Designing a minibinder against an archaeal MPN domain-containing protein

A protein surface that mixes oily and charged side chains poses a chemical problem: a binder must cover nonpolar groups without stranding polar ones away from water. The target here is an MPN domain-containing protein from Archaea, and the binder has 92 residues. All structures and binding effects are model predictions, so experiments might show something different.

Target sequence: MRMKPSITSSTMLEVESRPRPPPERCRPHKWLNEGSTQIFKDALKDGLELYISRLAEEKIRNHALSRREERVEVMGFMLGSVYKDLSGTYTLVRDVATTSLDATSVSVRFERDGLEKLFESMDDSCFNYVIVGWYHSHPGHGCFLSPTDVETQAKMFNCPYHSALVIDPVNSEIAAFHLRDGAVEERPFAIYWEEFQNPYFGETVRERRRKNS

Starting binder: MSKIIGMWLVELPEGIFGLLDVIDDEEGLFEFKILNAKGMDPDERKRVADIVKDYFGLDDDDVEIDDDDDDDILTIKLHIPKSKHAILKRLR

Here is the predicted structure of the unmutated complex.
């Protein structure tokens, strides 16, 4: 069964209420710099606006790493849902839709052939999610929003819940950003996972064992 | 937050792709952002807007090209009445 975004009549008027992932099921990304790590710890206690699943993070990181030696920029959409709790709204990134296109300009990123493959990637998703942002890589250049990235964010991903995630697979750096009043601001985020229901084990963190890159 | 939130990638006839964004679901206000619009002149913009209108089954009064967009992205403002929101369940 294919899952797609949908709108129903009266039941779609409200953002779903759901508690944020609790701190014990959250970790900072292993590539966050030391300054961002402290900001993460402080913000995690109060609740974050952005949580990225282990699945989505793995797909993003592997995509960026797949073109690291060629220094080719990659990009994709982040898919998930927006929720609220007593602290406000927040976004879960549950999956991604990826493409092999270079992320060098808006017009290049969204040429027809690349958009068709991206569309097919979203159709292969088994989840009924919406686009909650985008990611792209800056191999060897660090994490920031270029003027072109700012234009993309301002024109295409301009809802308050939209984030731009930038990953540098050469320098092992990662950061998320959004626009506030036209200015670029970093958005703290956590890697999260759903609660495991295995009564024999506590929290299971598998991220560090995959690769120490 | 009481409003519907969503953004979808939509494929239209003739290889046109766009992002459909919900602005105000109570008023039926949406934006369709055309991703490969660089270099479109006014006649081509109108033709594309007519394709978008026909895809969503809208009247001429429900579709407006946003003249404030730059050349790389074309934004088309849509009014999609709630009676037609079932079409949105079929988006790809």
């Amino acid at each position: 069964m294919r899952m797609k975004p949908s709108i129903t009549s009266s039941t779609m008027l409200e953002v779903e209420s759901r508690p944020r992932p609790p701190p014990e099921r959250c970790r900072p990304h292993k590539w966050l710099n030391e300054g961002s790590t402290q900001i993460f710890k402080d913000a995690l206690k109060d609740g974050l606006e952005l949580y990225i699943s282990r699945l989505a993070e793995e797909k993003i990181r592997n995509h960026a790493l797949s073109r690291r030696e060629e220094r080719v920029e990659v990009m994709g959409f982040m898919l998930g849902s927006v929720y609220k709790d007593l602290s406000g709204t927040y976004t879960l990134v549950r999956d991604v839709a990826t493409t092999s296109l270079d992320a060098t300009s808006v017009s290049v990123r969204f040429e027809r052939d690349g958009l068709e493959k991206l569309f097919e990637s979203m159709d292969d998703s088994c989840f009924n999610y919406v686009i909650v942002g985008w990611y792209h890589s800056h191999p060897g250049h660090g994490c920031f929003l270029s003027p072109t990235d700012v234009e993309t964010q301002a024109k295409m991903f301009n809802c308050p819940y939209h984030s731009a995630l930038v990953i540098d697979p050469v320098n092992s750096e990662i950061a998320a950003f959004h626009l506030r009043d036209g200015a670029v601001e970093e958005r703290p985020f956590a890697i999260y996972w759903e609660e495991f229901q295995n009564p024999y084990f506590g929290e299971t963190v598998r991220e560090r064992r995959r690769k120490n890159s | 937050m009481s409003k519907i939130i969503g953004m979808w990638l939509v494929e239209l006839p003739e290889g046109i792709f766009g992002l459909l964004d919900v602005i105000d679901d109570e008023e039926g206000l949406f934006e369709f952002k055309i991703l490969n619009a660089k270099g479109m002149d006014p006649d081509e913009r109108k033709r594309v807007a007519d394709i978008v209108k026909d895809y969503f089954g809208l009247d001429d009064d429900d579709v407006e090209i946003d003249d404030d967009d730059d050349d790389d992205i074309l934004t088309i403002k849509l009014h999609i009445p709630k009676s037609k929101h079932a079409i949105l369940k079929r988006l790809r």

The starting design is the first running best. It cannot be placed reliably on the target, so its residues have no assignable contacts.

1. The swaps are L to P at position 19, in the binder's third strand, and K to M at position 38, in a loop. In terms of predicted binding, the pair is a step backward. Placement stays uncertain, though proline lacks a backbone NH and may disrupt the strand.

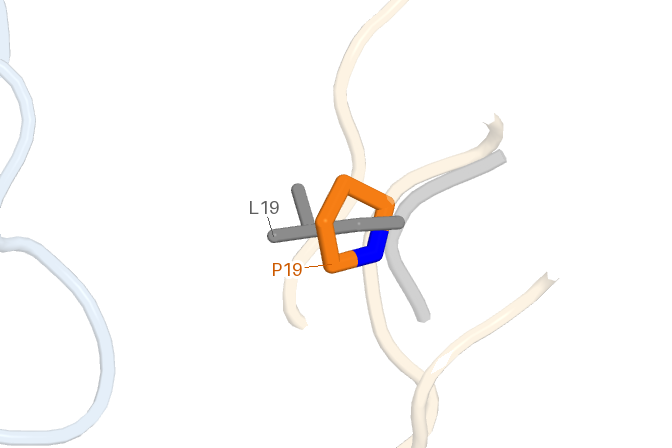
L to P at position 19, with no target residue near enough to draw; close-ups show old side chains gray, new ones orange and target residues blue. In every panel, a dashed line is a polar contact in that particular model; the text follows the consensus of the predictions, so the two can differ.

2. This mutant has F to N at position 17 and K to L at position 33, both in strands, plus K to A at loop position 82. Modelled against the target, it shows a loss in affinity. No dependable pose emerges to explain why.

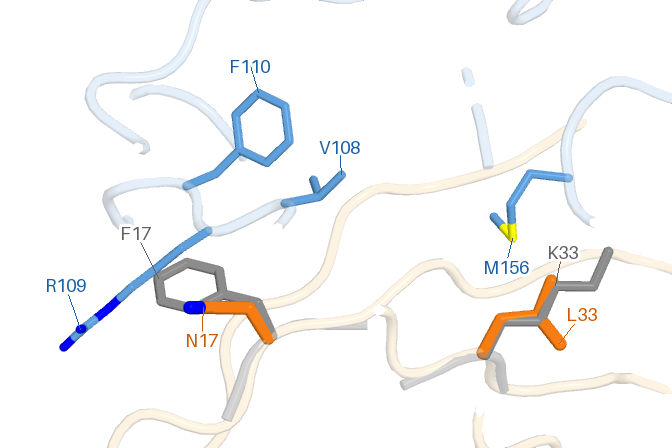
F to N at position 17 and K to L at position 33, with target V108, R109, F110 and M156.

3. Next come L to E at strand position 9, D to K at loop position 70 and R to Y at helix position 90. Together they hurt predicted binding. Docking remains unresolved, although a charge in place of leucine could be costly if buried.

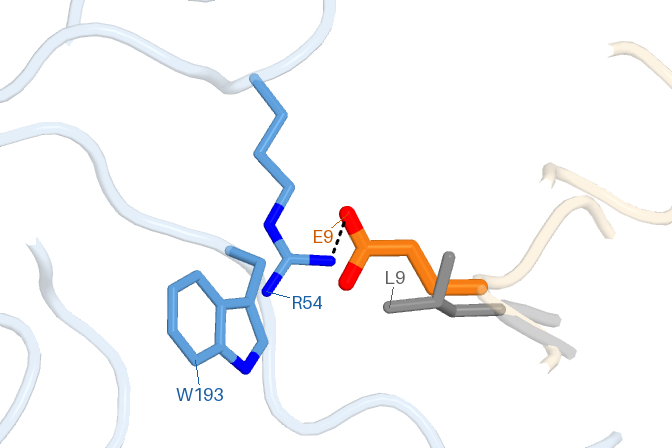
L to E at position 9, with target R54 and W193.

4. The swaps are K to Q at position 3, G to W at position 6 and V to Y at position 10, spanning the first two strands and their connecting loop. For computed binding, this is a setback. The added aromatic bulk brings no settled interface.

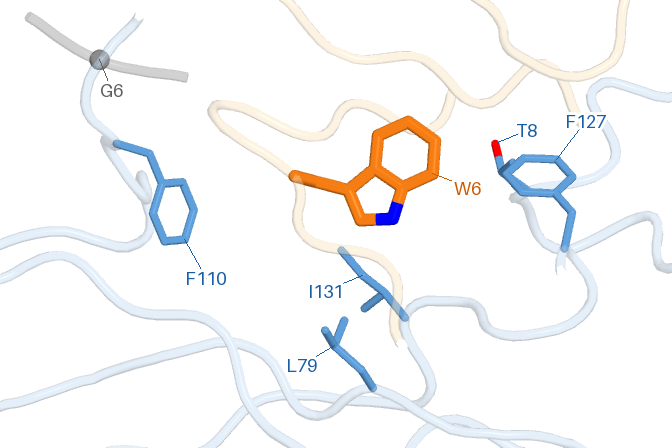
G to W at position 6, with target L79, F110, F127 and I131.

5. The same region takes I to Y at position 4, M to V at position 7, V to L at position 10 and E to V at position 11. The prediction is a loss in affinity, again without trustworthy contacts to account for it.

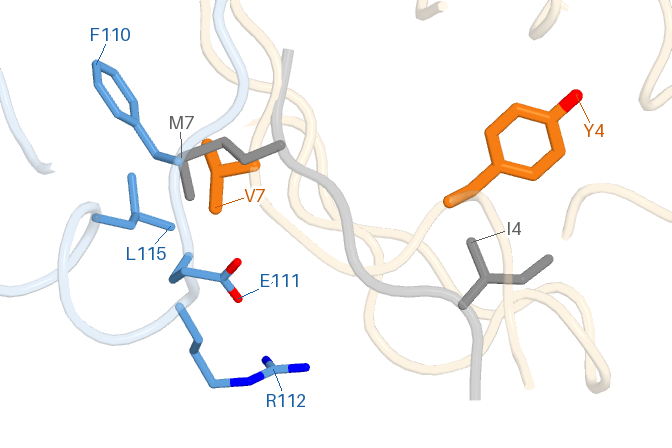
M to V at position 7 and I to Y at position 4, with target F110, E111, R112 and L115.

6. This mutant combines S to Y at position 2, M to I at loop position 7, E to Y at position 11 and K to L at position 33. The set hurts modelled binding. Three strand positions become less polar, yet the binder still finds no definite seat.

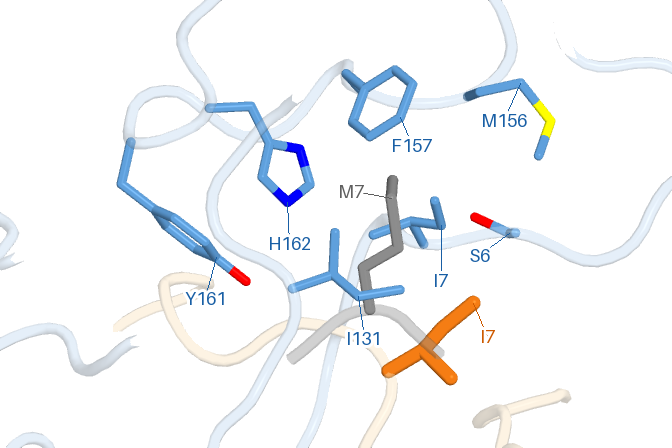
M to I at position 7, with target I131, M156, F157 and H162.

7. The swaps are E to K at position 11 and F to Y at position 17, in the second and third strands. In terms of predicted binding, this is an improvement, and both carry forward. A defined pose appears: binder K11 lies against target F119, and binder Y17 covers target R112, L115, E116 and F119. A positive charge plausibly suits a helix bearing E116, while the ring covers its nonpolar face. Neither swap can be credited alone.

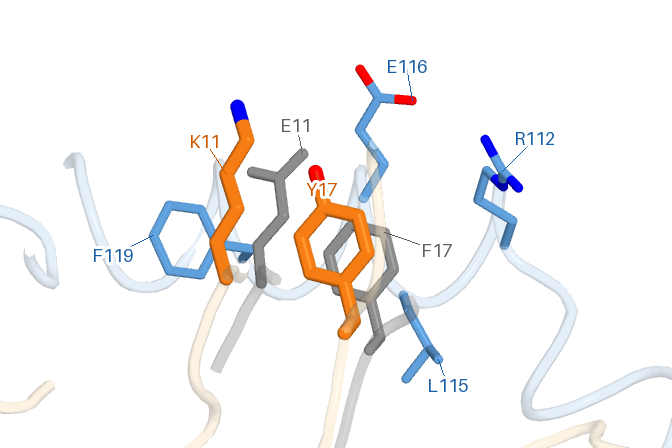
F to Y at position 17 and E to K at position 11, with target R112, L115, E116 and F119.

8. Here the swaps are K to R at position 11, Y to F at position 17 and D to E at position 70. The first two residues rest on that helix, while binder D70 forms a salt bridge with target K155 near target E151. The prediction is essentially no change in affinity, so the running best stays. Binder R11 adds a salt bridge to target E116, but F17 loses target R112, E70 has no lasting contact, and binder N36 leaves target E111. Gains and losses may cancel, and the tyrosine hydroxyl seems dispensable here.

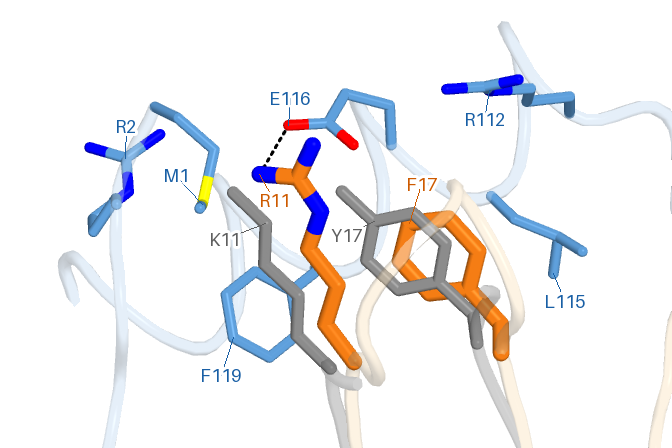
Y to F at position 17 and K to R at position 11, with target R112, L115, E116 and F119.

9. The swaps are I to L at position 4, I to P at position 5 and W to K at position 8. Binder I4 pairs its backbone with target L13, I5 touches target V15, V82 and Y161, and W8 rests on target V130. The trio helps predicted binding and is kept. The pose moves: binder L4 and S2 form backbone hydrogen bonds with target V82 and K84, respectively, and binder K3 meets target Y83. Binder K8 keeps target V130 and hydrogen bonds to N128, while P5 only grazes target Y161. The new strand pairing probably outweighs contacts lost elsewhere.

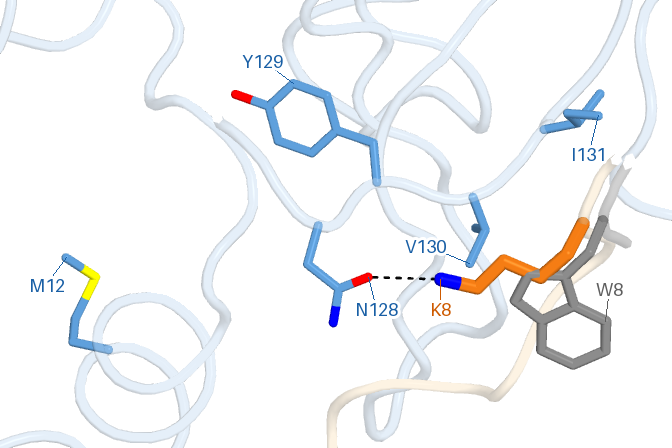
W to K at position 8, with target N128, Y129, V130 and I131.

10. Four loop residues change: M to A at position 7, L to Y at position 35, I to V at position 73 and L to A at position 91. Binder M7 packs against target I131, F157 and H162, and L35 against target F110, L115 and M156. Binder I73 touches target K155, and L91 brushes target N128. For modelled binding, this is a large step backward. No reliable pose survives, perhaps because two nonpolar anchors are altered at once.

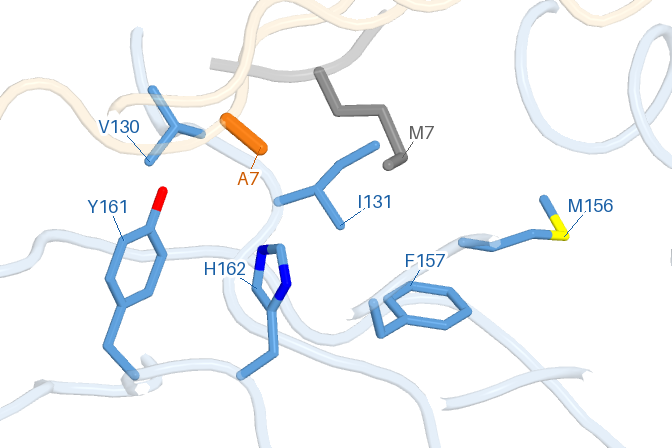
M to A at position 7, with target I131, F157, Y161 and H162.

11. The swaps are P to L at position 5, L to A at position 9, L to E at position 35 and R to Y at position 92. Binder L9 sits on target L118, F119 and M122, and L35 in its nonpolar patch, while P5 and R92 make glancing contacts. The computed result is a large loss in affinity. In a shifted pose, binder A9 misses target L118, E35 retains only target L115, and K11 and Y17 lose helix contacts. Binder L5 and Y92 reach target L13 and V130, apparently poor compensation for a shortened anchor and a charge on an oily surface.

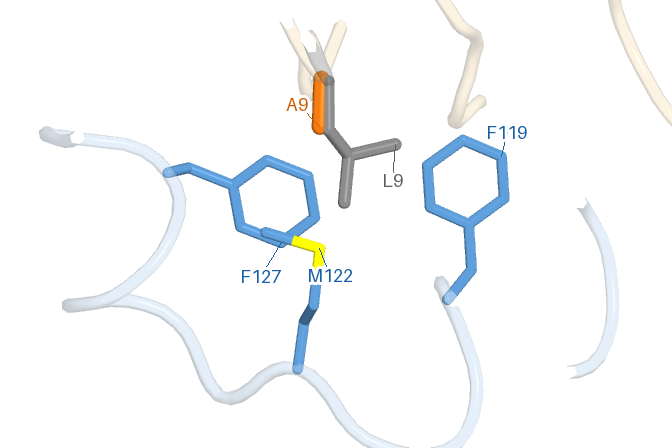
L to A at position 9, with target F119, M122 and F127.

12. This mutant has L to P at position 4, P to E at position 5 and L to F at position 35. Binder L4 pairs with target V82, P5 skims target Y161, and L35 lies on target F110, L115 and M156. The combination hurts predicted binding. Binder F35 keeps those partners, but the pose shifts, P4 and E5 make only faint contact, and the backbone bonds to target V82 and K84 vanish. Proline's missing NH is a likely cause of the broken pairing.

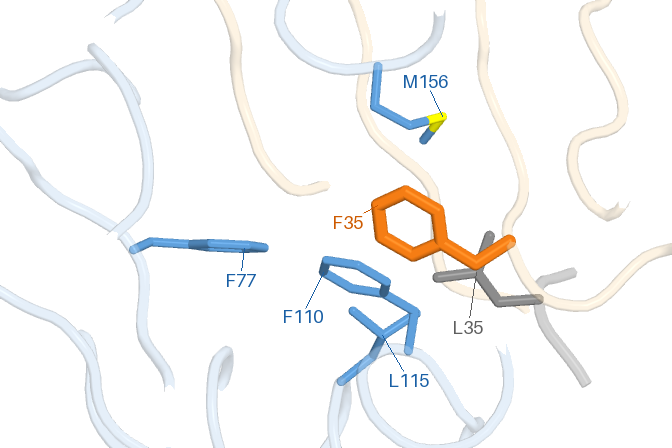
L to F at position 35, with target F77, F110, L115 and M156.

13. The swaps are P to D at position 5, which lightly touches target Y161, and L to I at position 19, which rests on target M156. In terms of computed binding, this is a major step backward. The binder moves, its D5 hydrogen bonds to the backbone of target E14, and its I19 adds target F77 and I131. These contacts do not explain the loss, though proline may have been holding the loop in a useful shape.

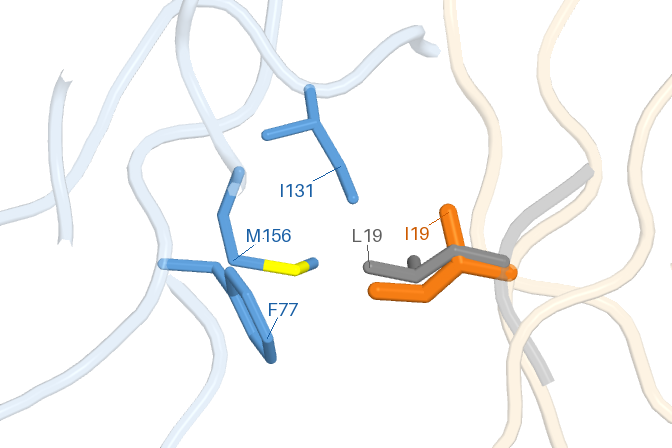
L to I at position 19, with target F77, I131 and M156.

14. Two acids change: D to N at strand position 21, which grazes target N158 and C159, and D to S at loop position 69, which has no persistent contact. The prediction is a gain in affinity, and both carry forward. Binder N21 hydrogen bonds to target N158, while S69 stays clear. An amide can donate as well as accept hydrogen bonds, which may help, as may reducing the binder's negative charge.

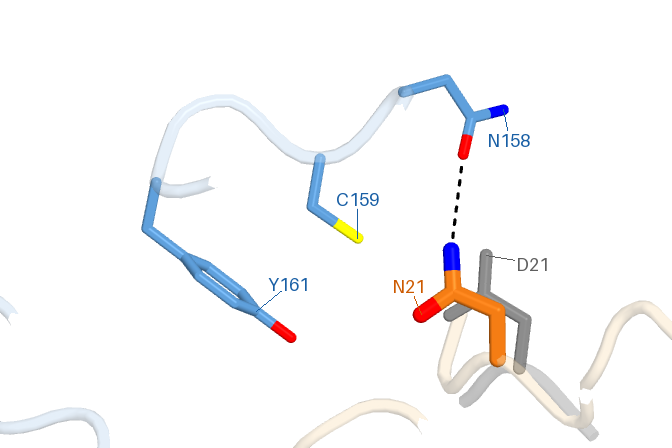
D to N at position 21, with target N158, C159 and Y161.

15. The swaps are M to F at position 7, L to N at position 9, L to M at position 35 and D to E at position 70. The first three residues occupy their nonpolar patches, and binder D70 pairs with target K155. The set badly hurts modelled binding. The pose becomes uncertain, possibly because a rigid ring fits poorly at position 7 and an amide is too polar at position 9.

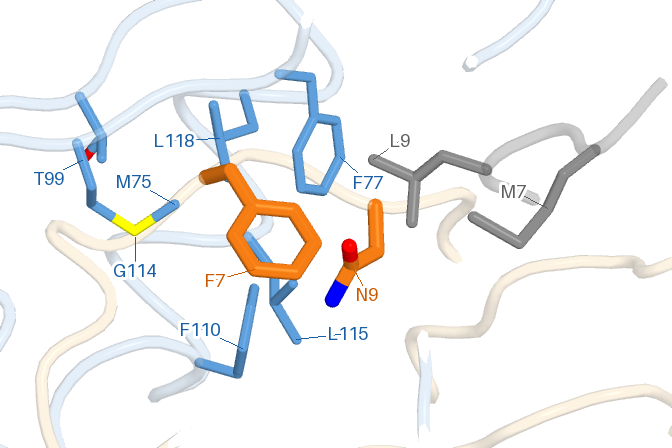
M to F at position 7 and L to N at position 9, with target F77, F110, L115 and L118.

16. This mutant has K to D at position 46, R to K at position 47 and H to R at position 85, all in helices, plus D to W at loop position 72. None of the old residues touches the target consistently. For predicted binding, this is an improvement, and all four are kept. Binder W72 lies against target K155 and M156, and binder E31 and K33 gain hydrogen bonds to target N158. The broad indole plausibly covers nonpolar surface, but the helix swaps, still out of contact, could contribute indirectly.

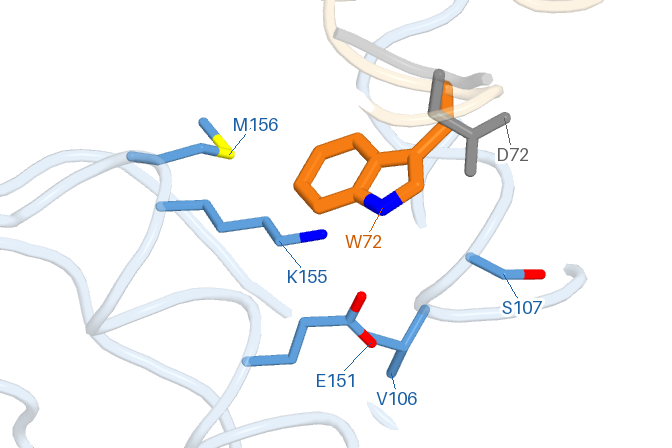
D to W at position 72, with target E151, K155 and M156.

17. The swaps are M to Q at position 1, L to D at position 4, V to I at position 10 and L to A at position 35. Binder M1 touches target P19, Y83 and D85, L4 sits on target V82 and K84, V10 brushes target F119, and L35 fills its patch. The modelled outcome is a large loss in affinity. The pose slips and the strand pairing goes: binder Q1 detaches, D4 approaches the like charge of target E14, and A35 keeps only target F110, while I10 changes little. Lost packing and repulsion probably both matter.

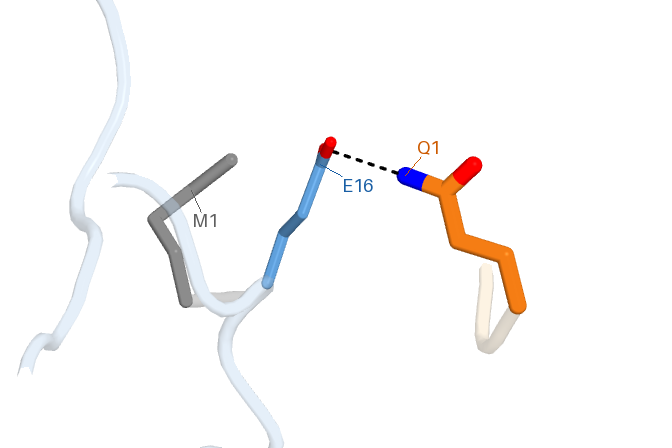
M to Q at position 1, with target E16.

The overall best is mutant 16, which accumulates the swaps of mutants 7, 9, 14 and 16. It has a confidently modelled interface and is predicted to bind far better than the start.

Final binder: MSKLPGMKLVKLPEGIYGLLNVIDDEEGLFEFKILNAKGMDPDERDKVADIVKDYFGLDDDDVEIDDDSDDWILTIKLHIPKSKRAILKRLR

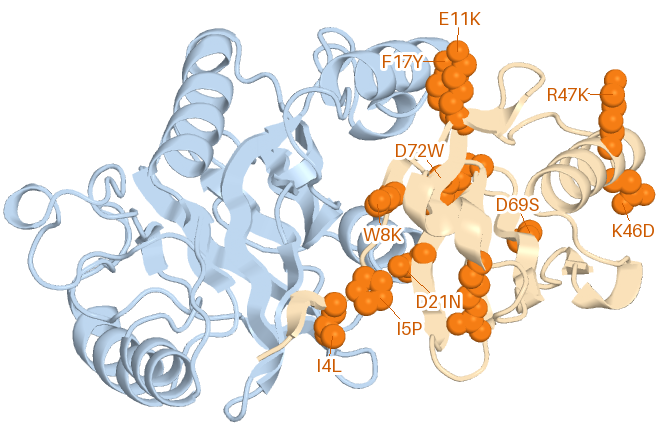
The final complex, with the target pale blue, the binder pale orange and side chains that differ from the start as orange spheres.

The predictions favor a binder whose positions 2 to 4 pair with the target strand at V82 to K84, with leucine at 4 and proline at 5. They favor nonpolar anchors: methionine at 7 against target I131, F157 and H162, leucine at 9 against target L118, F119 and M122, and leucine at 35 against target F110, L115 and M156. The target helix bearing E116 and F119 suits a positive side chain at binder position 11 and an aromatic ring at 17. Binder positions 21, 31 and 33 offer hydrogen bonds to target N158, while aspartate at 70 and tryptophan at 72 meet target K155.

The predictions disfavor shrinking the anchors or making them polar, and placing proline or an acid at binder position 4. Even nonpolar replacements at 7 and 35 appear only in losing mutants. Because every mutant combines swaps, these preferences remain inferences about any single position.